Nanobody mutations at the surface of an SH3 domain-containing protein

A glutamate on one of the target's strands sits at the heart of this site, offering a negative charge and backbone groups for hydrogen bonding. Around it lie polar loops and a helical patch of methionine and tyrosine. The target is an SH3 domain-containing protein from Pseudomonadota, possibly a single domain of it, and the binder is a 120-residue nanobody.

Target sequence: MKTISKLSIPLLIAMSGVVLAEADGPDYYRVHGVAENDVLNMRSEGHWRAGKVGEIPPGADCVRNLGCQGGLTMDEYMNLSKREQAAIQKKRPRWCLVEYQGTRGWVSGRYLAEGSCNR

Starting nanobody: QWQLVESGGGLVQAGGSLRLSCTASGFSISRDGMAWYRQTAGNEREWVAFISISGRAYYAKSVKGRFTISRDNAKNTVYLQMNSLKPEDTAVYYCATIPNPFYPGDPDHWGQGTPVTVSS

Computed backbone of the complex, before any changes:
Amino acid sequence: MKTISKLSIPLLIAMSGVVLAEADGPDYYRVHGVAENDVLNMRSEGHWRAGKVGEIPPGADCVRNLGCQGGLTMDEYMNLSKREQAAIQKKRPRWCLVEYQGTRGWVSGRYLAEGSCNR
Amino acid sequence: QWQLVESGGGLVQAGGSLRLSCTASGFSISRDGMAWYRQTAGNEREWVAFISISGRAYYAKSVKGRFTISRDNAKNTVYLQMNSLKPEDTAVYYCATIPNPFYPGDPDHWGQGTPVTVSS
Repeated sequence: MKTISKLSIPLLIAMSGVVLAEADGPDYYRVHGVAENDVLNMRSEGHWRAGKVGEIPPGADCVRNLGCQGGLTMDEYMNLSKREQAAIQKKRPRWCLVEYQGTRGWVSGRYLAEGSCNR
Repeated sequence: QWQLVESGGGLVQAGGSLRLSCTASGFSISRDGMAWYRQTAGNEREWVAFISISGRAYYAKSVKGRFTISRDNAKNTVYLQMNSLKPEDTAVYYCATIPNPFYPGDPDHWGQGTPVTVSS
């Protein structure tokens, strides 16, 4: 049995939100909160132990949003206490699938802010 | 150098309306989400409303249907129209920049606040 050793794994993007006008965030992100001498790692899966597949420099924009998992929903952000929010973020950290300069990978949502792509 | 300045607060009777403004100087708001918070004595600041860079608005349950957030990027200003005010809306109101509402930390920029008192 010869494999398709390449799986096209259908990426199970668990869209955490319902259909909003901006479903699950903006069309583009910018990198925020990454030190000038560091990078935002892009990973093969949405967790810290996944293999690194790329990097995004601090302050970069044009980071295309392909969907996020985990983290607070807008309702949780709007209606829960800071303590409750922190507990959710620890239990369900936010990871977003993004595309940057032709590379696709998962990044920690803690380092993303709303952005744009001026093209 | 940069700052956010709120205005439009004051004393108003229950059922009345106020319009708050928050104008930025030293930076542009066009690339950030913007929010209003409020704070009563002895409590943490509570989120009131958020508006995304694309202009989509979100509200706390306690103000939905009564308050409207809007932005005018050309004037570098965000607004909070507060209608049907209640005594429990009495607070100091702050505007803030929110770069990532889905993973909140402290806002990047806060205003100094404008007090609102709603008398019964």

The glutamate is target E114; numbering runs sequentially along each chain and follows no antibody scheme. All structures and all gains or losses in binding come from computation, with no experiment to confirm them. Each candidate is built on and compared with the current lead, initially the starting nanobody. Mutations always refer to the binder.

1. What does F50Y, which adds a hydroxyl to a CDR2 ring, do to binding? Prediction: The mutation is predicted to be neutral. Either ring rests against target M74. The tyrosine adds a hydrogen bond to target E114, but the backbone of binder G33 loses its own bond to that residue, so the changes may cancel. F50 stays.

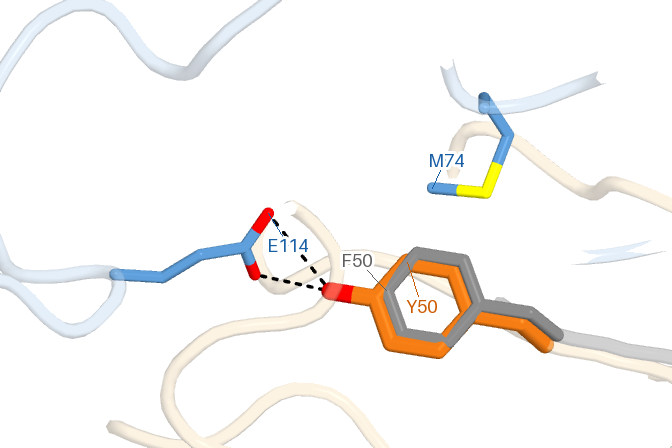
F50Y beside target M74 and E114, with the old side chain in gray, the new one in orange and target residues in blue. Only one of the repeated predictions is pictured each time, with dashes for its possible hydrogen bonds; the discussion ignores those that don't recur across predictions.

2. How does S52R, placing a long cation in CDR2, fare? Prediction: It is predicted to boost binding. The serine only grazes target E22 and E114, whereas the arginine lies along E114 and forms a salt bridge with it, a plausible source of the gain. Binder F50 and Y58 also pick up target Y77 and M78, respectively, although G33 loses its bond to target E114 and binder R31 comes near the like-charged target R30. This candidate becomes the current lead.

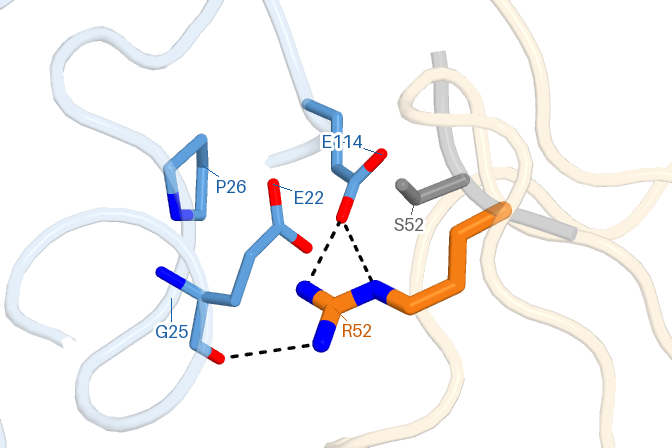
S52R with target E22, G25, P26 and E114.

3. What follows when Y58R trades a CDR2 aromatic ring for a positive charge? Prediction: Predicted affinity is lower. The tyrosine covers target M74 and M78; the arginine keeps M74 and forms a salt bridge with target D24. Binder F50, P101 and F102 lose contacts with target Y77, M74 and L72, respectively, suggesting that the charge pair does not repay the disruption around the helix. Y58 is kept.

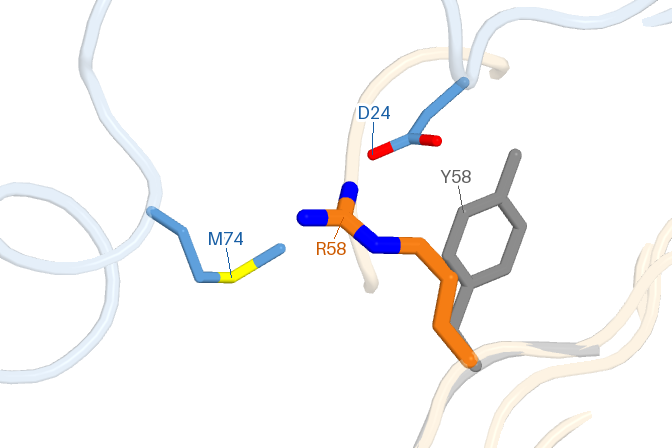
Y58R near target D24 and M74, with the old binder laid onto the new pose.

4. Does enlarging the next CDR2 ring with Y59W change anything? Prediction: Predicted affinity is essentially unchanged. Both side chains merely brush target M78, so the position seems too peripheral for the extra bulk to count. The current lead stands.

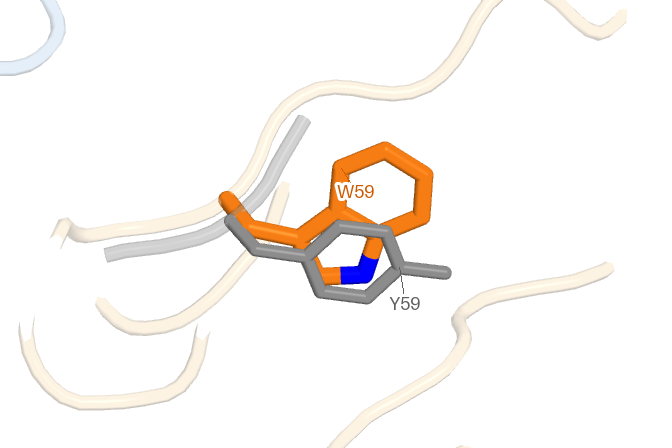
Y59W, with no target residue close enough to be drawn.

5. What is the effect of R31S+R52S, which puts serines in place of arginines in CDR1 and CDR2? Prediction: The pair is predicted to be beneficial. Position 31 exchanges a close approach of like charges for a backbone hydrogen bond to target R30, while position 52 gives up its salt bridge to target E114. The binder shifts: its F50 and I98 reach target M78 and its N100 bonds to the backbone of target R110, while its W47 and F50 leave target Y77 and its Y58 leaves M78. This candidate becomes the current lead. It differs from the start only by R31S, so relief of charge repulsion is a likely reason for its advantage.

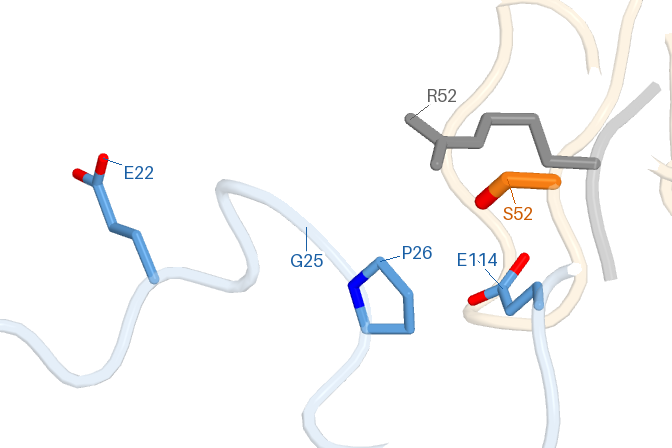
R52S with target E22, G25, P26 and E114.

6. How does the interface respond to D108Y, an acid-to-aromatic change in CDR3? Prediction: It is predicted to diminish binding greatly. The aspartate hydrogen-bonds to target H32. The tyrosine candidate cannot be placed reliably on the target, so its contacts are unknown, but a bulky ring may be unable to reproduce that bond. D108 remains.

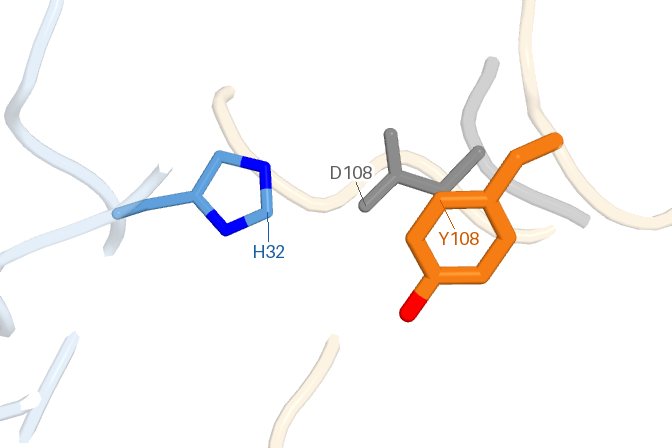
D108Y next to target H32.

7. What happens when N100V makes a polar CDR3 residue hydrophobic? Prediction: Predicted affinity is far lower. The asparagine leans on target L112 and hydrogen-bonds to the backbone of target G109, R110 and L112. No trustworthy complex emerges with valine, whose side chain cannot make such bonds and might leave those backbone groups without a partner. N100 is retained.

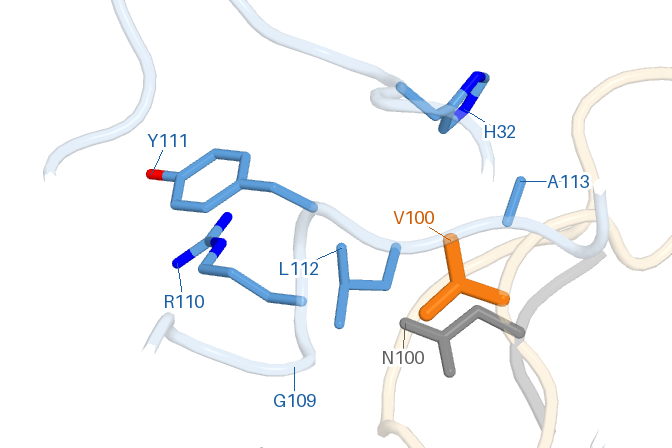
N100V among target H32, G109, R110, Y111, L112 and A113.

8. Where does D108Q, with a neutral amide in CDR3, rank? Prediction: It is predicted to be strongly deleterious. Glutamine could in principle take over the hydrogen bond to target H32, yet its binding mode is unresolved. Together with D108Y, this suggests that the position depends on aspartate's charge, its short reach or both. The current lead is unchanged.

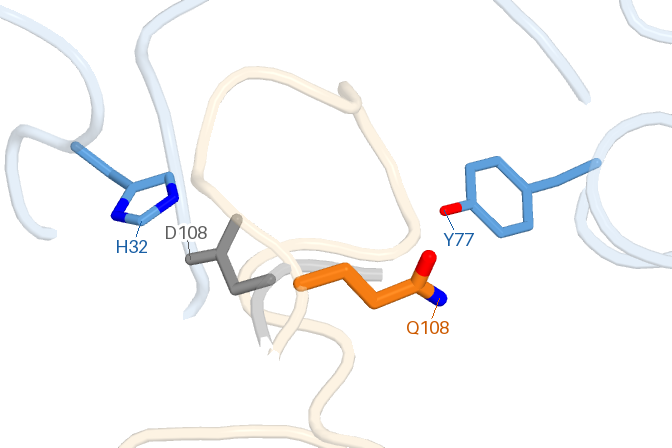
D108Q laid onto the earlier design's pose, with target H32 and Y77.

9. What comes of F50P+N100H, which alters CDR2 and CDR3 together? Prediction: The pair is predicted to diminish binding sharply. In the current lead, F50 lies against target M74 and M78, and N100 bonds to the target backbone. Proline removes the aromatic ring and may distort its strand, while histidine is bulkier than asparagine. With no dependable structure, either or both could be responsible, and neither is kept.

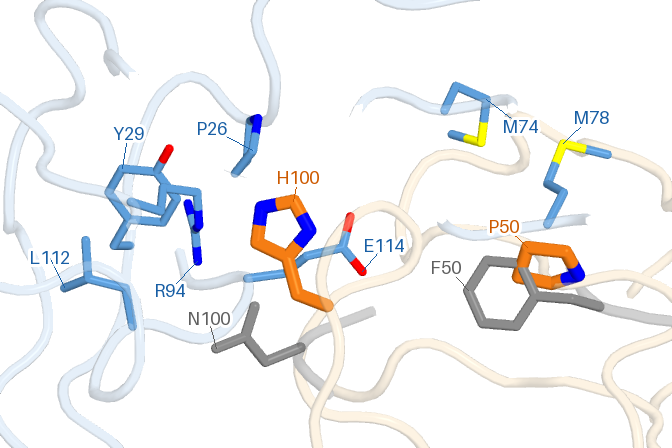
F50P+N100H with target P26, Y29, M74, M78, R94, L112 and E114.

10. How does I53M+F102D, with a flexible chain in CDR2 and an acid in CDR3, compare? Prediction: Its predicted affinity is much lower. Binder I53 touches target E114 and bonds to it through the main chain; binder F102 sits against target R94 and pairs its backbone with that of target L72. The new arrangement is uncertain. Losing the aromatic surface could be costly, but the two effects cannot be separated. Both mutations are dropped.

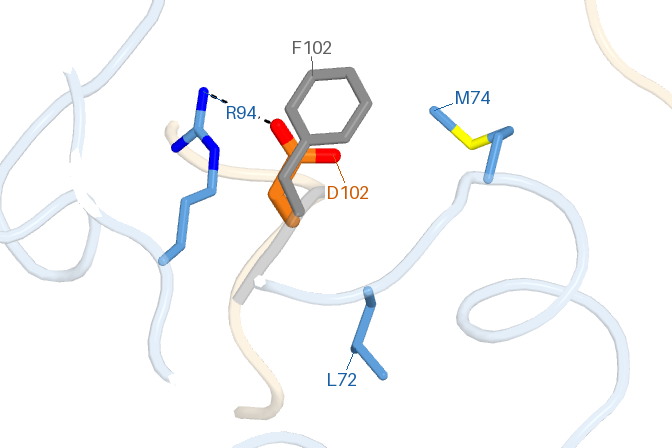
F102D with target L72, M74 and R94.

11. What does trimming two CDR3 side chains with N100S+Y103F do? Prediction: This is predicted to be highly deleterious. Serine may be too short for the bonds N100 makes to the target backbone, and phenylalanine removes the hydroxyl from a ring that meets target Q89 and R110. The modelled complex is too uncertain to show which matters more. The current lead holds.

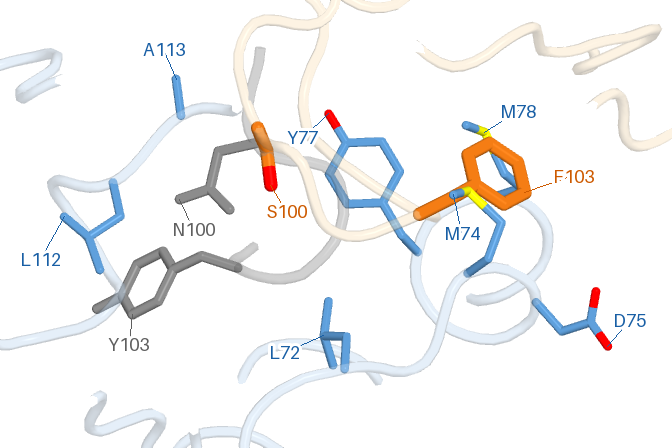
N100S+Y103F laid onto the earlier design's pose, with target L72, M74, Y77, M78 and L112 among the residues drawn.

12. What about P99T+Y103F, also within CDR3? Prediction: Predicted affinity is far lower. Binder P99 nestles against target H32 and shares a main-chain hydrogen bond with target E114. Threonine might loosen a loop that proline holds in shape, but no reliable placement is found and Y103F may also contribute. Neither is carried forward.

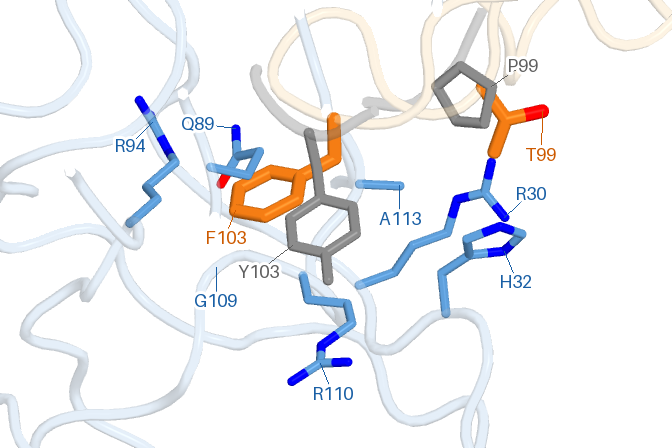
P99T+Y103F with target R30, H32, Q89, R94, G109, R110 and A113.

13. How does F102W, which widens a CDR3 ring, affect binding? Prediction: It is predicted to boost binding. Tryptophan keeps the phenylalanine's contact with target R94 and its backbone bond to target L72, and also reaches target D24, G25, P26, M74 and E114. The larger indole appears to fill the space between loop, helix and strand more completely. This candidate becomes the current lead, carrying S31 and W102.

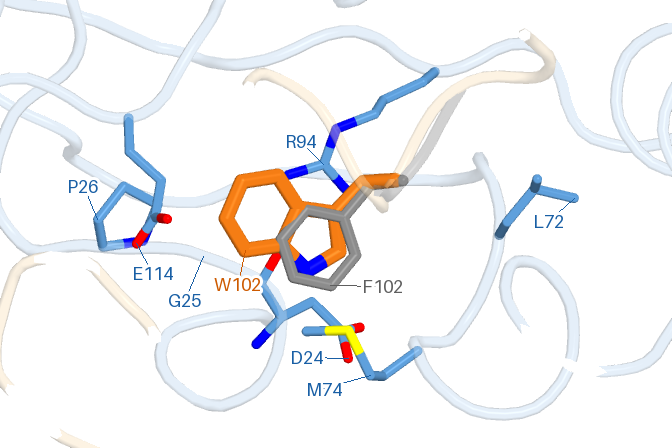
F102W among target D24, G25, P26, L72, M74, R94 and E114.

14. What results from S52R+W102F, pairing a CDR2 arginine with the smaller CDR3 ring? Prediction: The combination is predicted to be strongly deleterious. R52 forms salt bridges with target D24 and E114, but the binder moves. F102 keeps target R94 and swaps the tryptophan's other partners for target Y29, C68, C96 and G109, while binder F50 loses target M74 and M78. Since S52R was favorable earlier, arginine's value may depend on its surroundings, and here the salt bridges apparently cannot offset the lost packing. S52 and W102 stay.

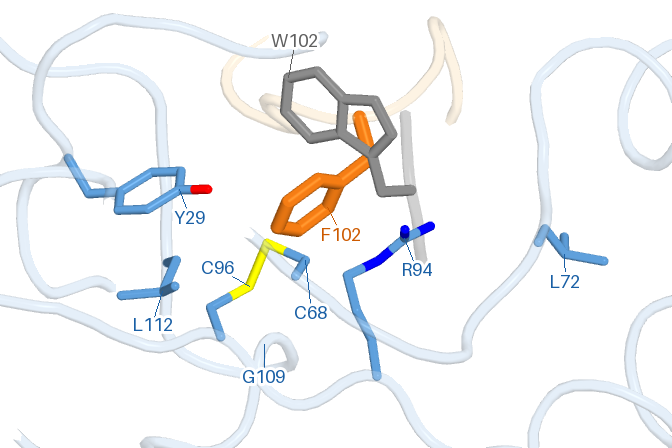
W102F with target Y29, C68, L72, R94, C96, G109 and L112.

15. What happens when D32G removes a CDR1 side chain? Prediction: It is predicted to diminish binding severely. The aspartate's salt bridge to target R30 disappears, and glycine only skims target E114. Binder S31 also loses its bond to R30, and binder F50 and I53 lose some packing, although W47 gains target M74 and Y77. Lost charge pairing and a floppier loop are both plausible causes. D32 is kept.

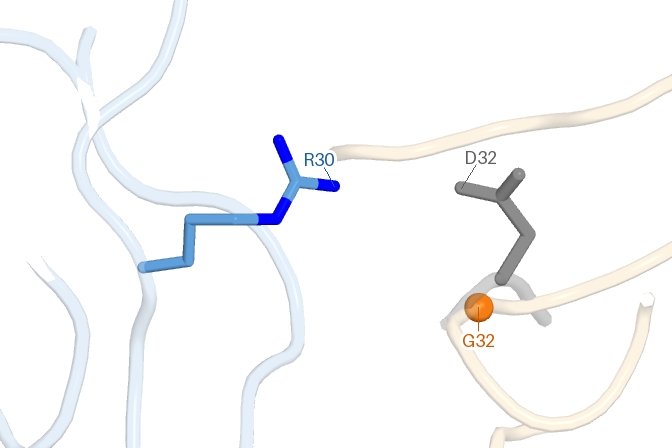
D32G beside target R30.

16. How does W102F+Y103F, giving CDR3 adjacent phenylalanines, fare? Prediction: Predicted affinity is much lower. The candidate gives up the broad indole and the hydroxyl of Y103, a residue lying against target Q89, G109 and R110. It yields no credible bound structure. Candidate 13 suggests that losing tryptophan explains some of the drop, but Y103F is never tested alone. The current lead stands.

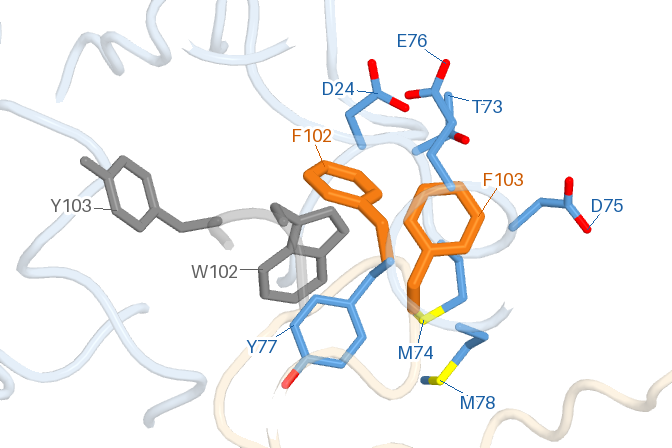
W102F+Y103F laid onto the earlier design's pose, with target D24 and T73 through M78.

17. What does I53F, a branched-to-aromatic change in CDR2, bring? Prediction: It is predicted to be very deleterious. Both residues touch target E114 and G115 and make a backbone hydrogen bond to E114, so the contacts do not explain the difference. I53 remains.

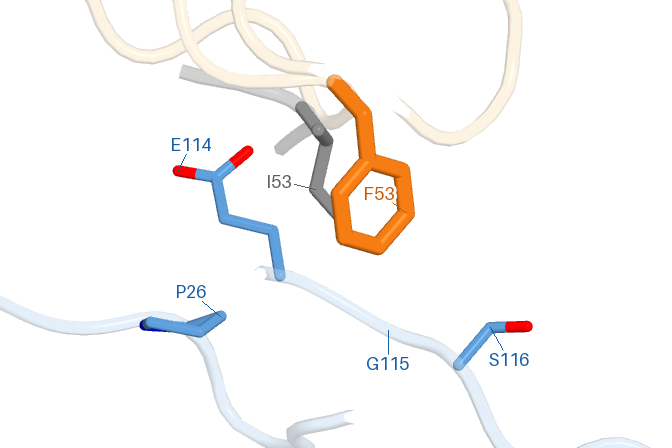
I53F with target P26, E114, G115 and S116.

18. Where does F50M, which keeps this CDR2 position hydrophobic, rank? Prediction: Its predicted affinity is far lower. Phenylalanine spans target M74 and M78, whereas the methionine candidate has no well-defined position on the target. As tyrosine was tolerated here, the target's flexible methionines may need a flat, rigid ring to settle against. F50 is retained.

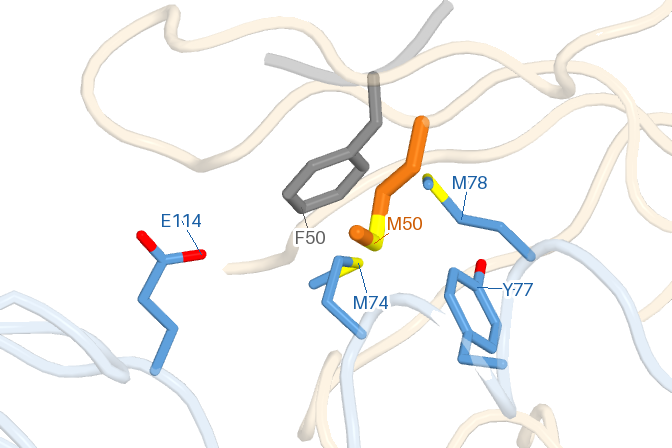
F50M with target M74, Y77, M78 and E114.

19. What is the effect of G105L, which adds a side chain within CDR3? Prediction: It is predicted to diminish binding greatly. The glycine backbone hydrogen-bonds to target Y77. Leucine's contacts cannot be assigned with confidence, but it may crowd the interface or disfavor a turn that glycine permits. G105 stays.

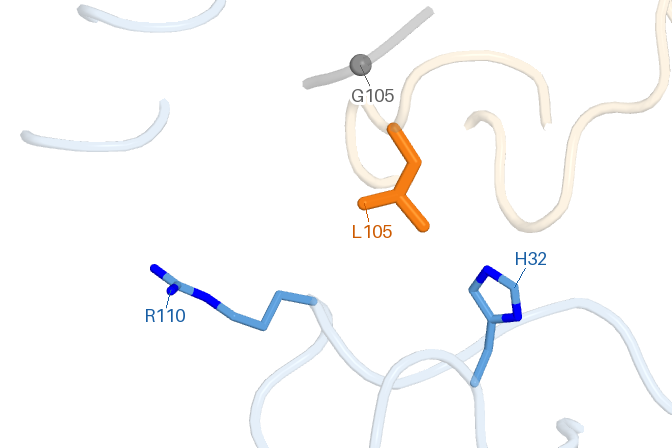
G105L with target H32 and R110.

The best design overall is candidate 13, which differs from the start by R31S+F102W. Its predicted affinity is far higher than that of the starting nanobody, and its interface is modelled with moderate confidence.

Final nanobody: QWQLVESGGGLVQAGGSLRLSCTASGFSISSDGMAWYRQTAGNEREWVAFISISGRAYYAKSVKGRFTISRDNAKNTVYLQMNSLKPEDTAVYYCATIPNPWYPGDPDHWGQGTPVTVSS

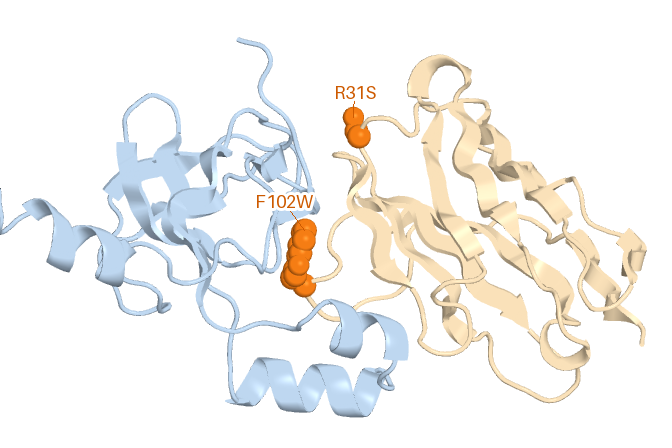
The final complex, with the target in pale blue, the binder in pale orange and the side chains of R31S+F102W as orange spheres.

The predictions favor a binder whose CDR3 carries most of the interface. Position 102 does best with tryptophan, reaching from the target's D24–P26 loop to M74, R94 and E114. Short polar side chains supply the hydrogen bonds: asparagine at 100 for the backbone of target G109 and L112, and aspartate at 108 for target H32. Glycine is preferred to leucine at 105. Binder P99 and Y103 also contact the target, though their replacements appear only in paired mutations.

In CDR1, the predictions favor complementing target R30 with an acid at 32 and a small, uncharged residue at 31. In CDR2, they favor aromatic rings at 50 and 58 against the methionine-rich helix and isoleucine at 53, while 59 accepts either ring tried. They disfavor a positive charge facing target R30, loss of those aromatic surfaces, replacement of N100 or D108, and salt bridges gained at the expense of packing against the helix.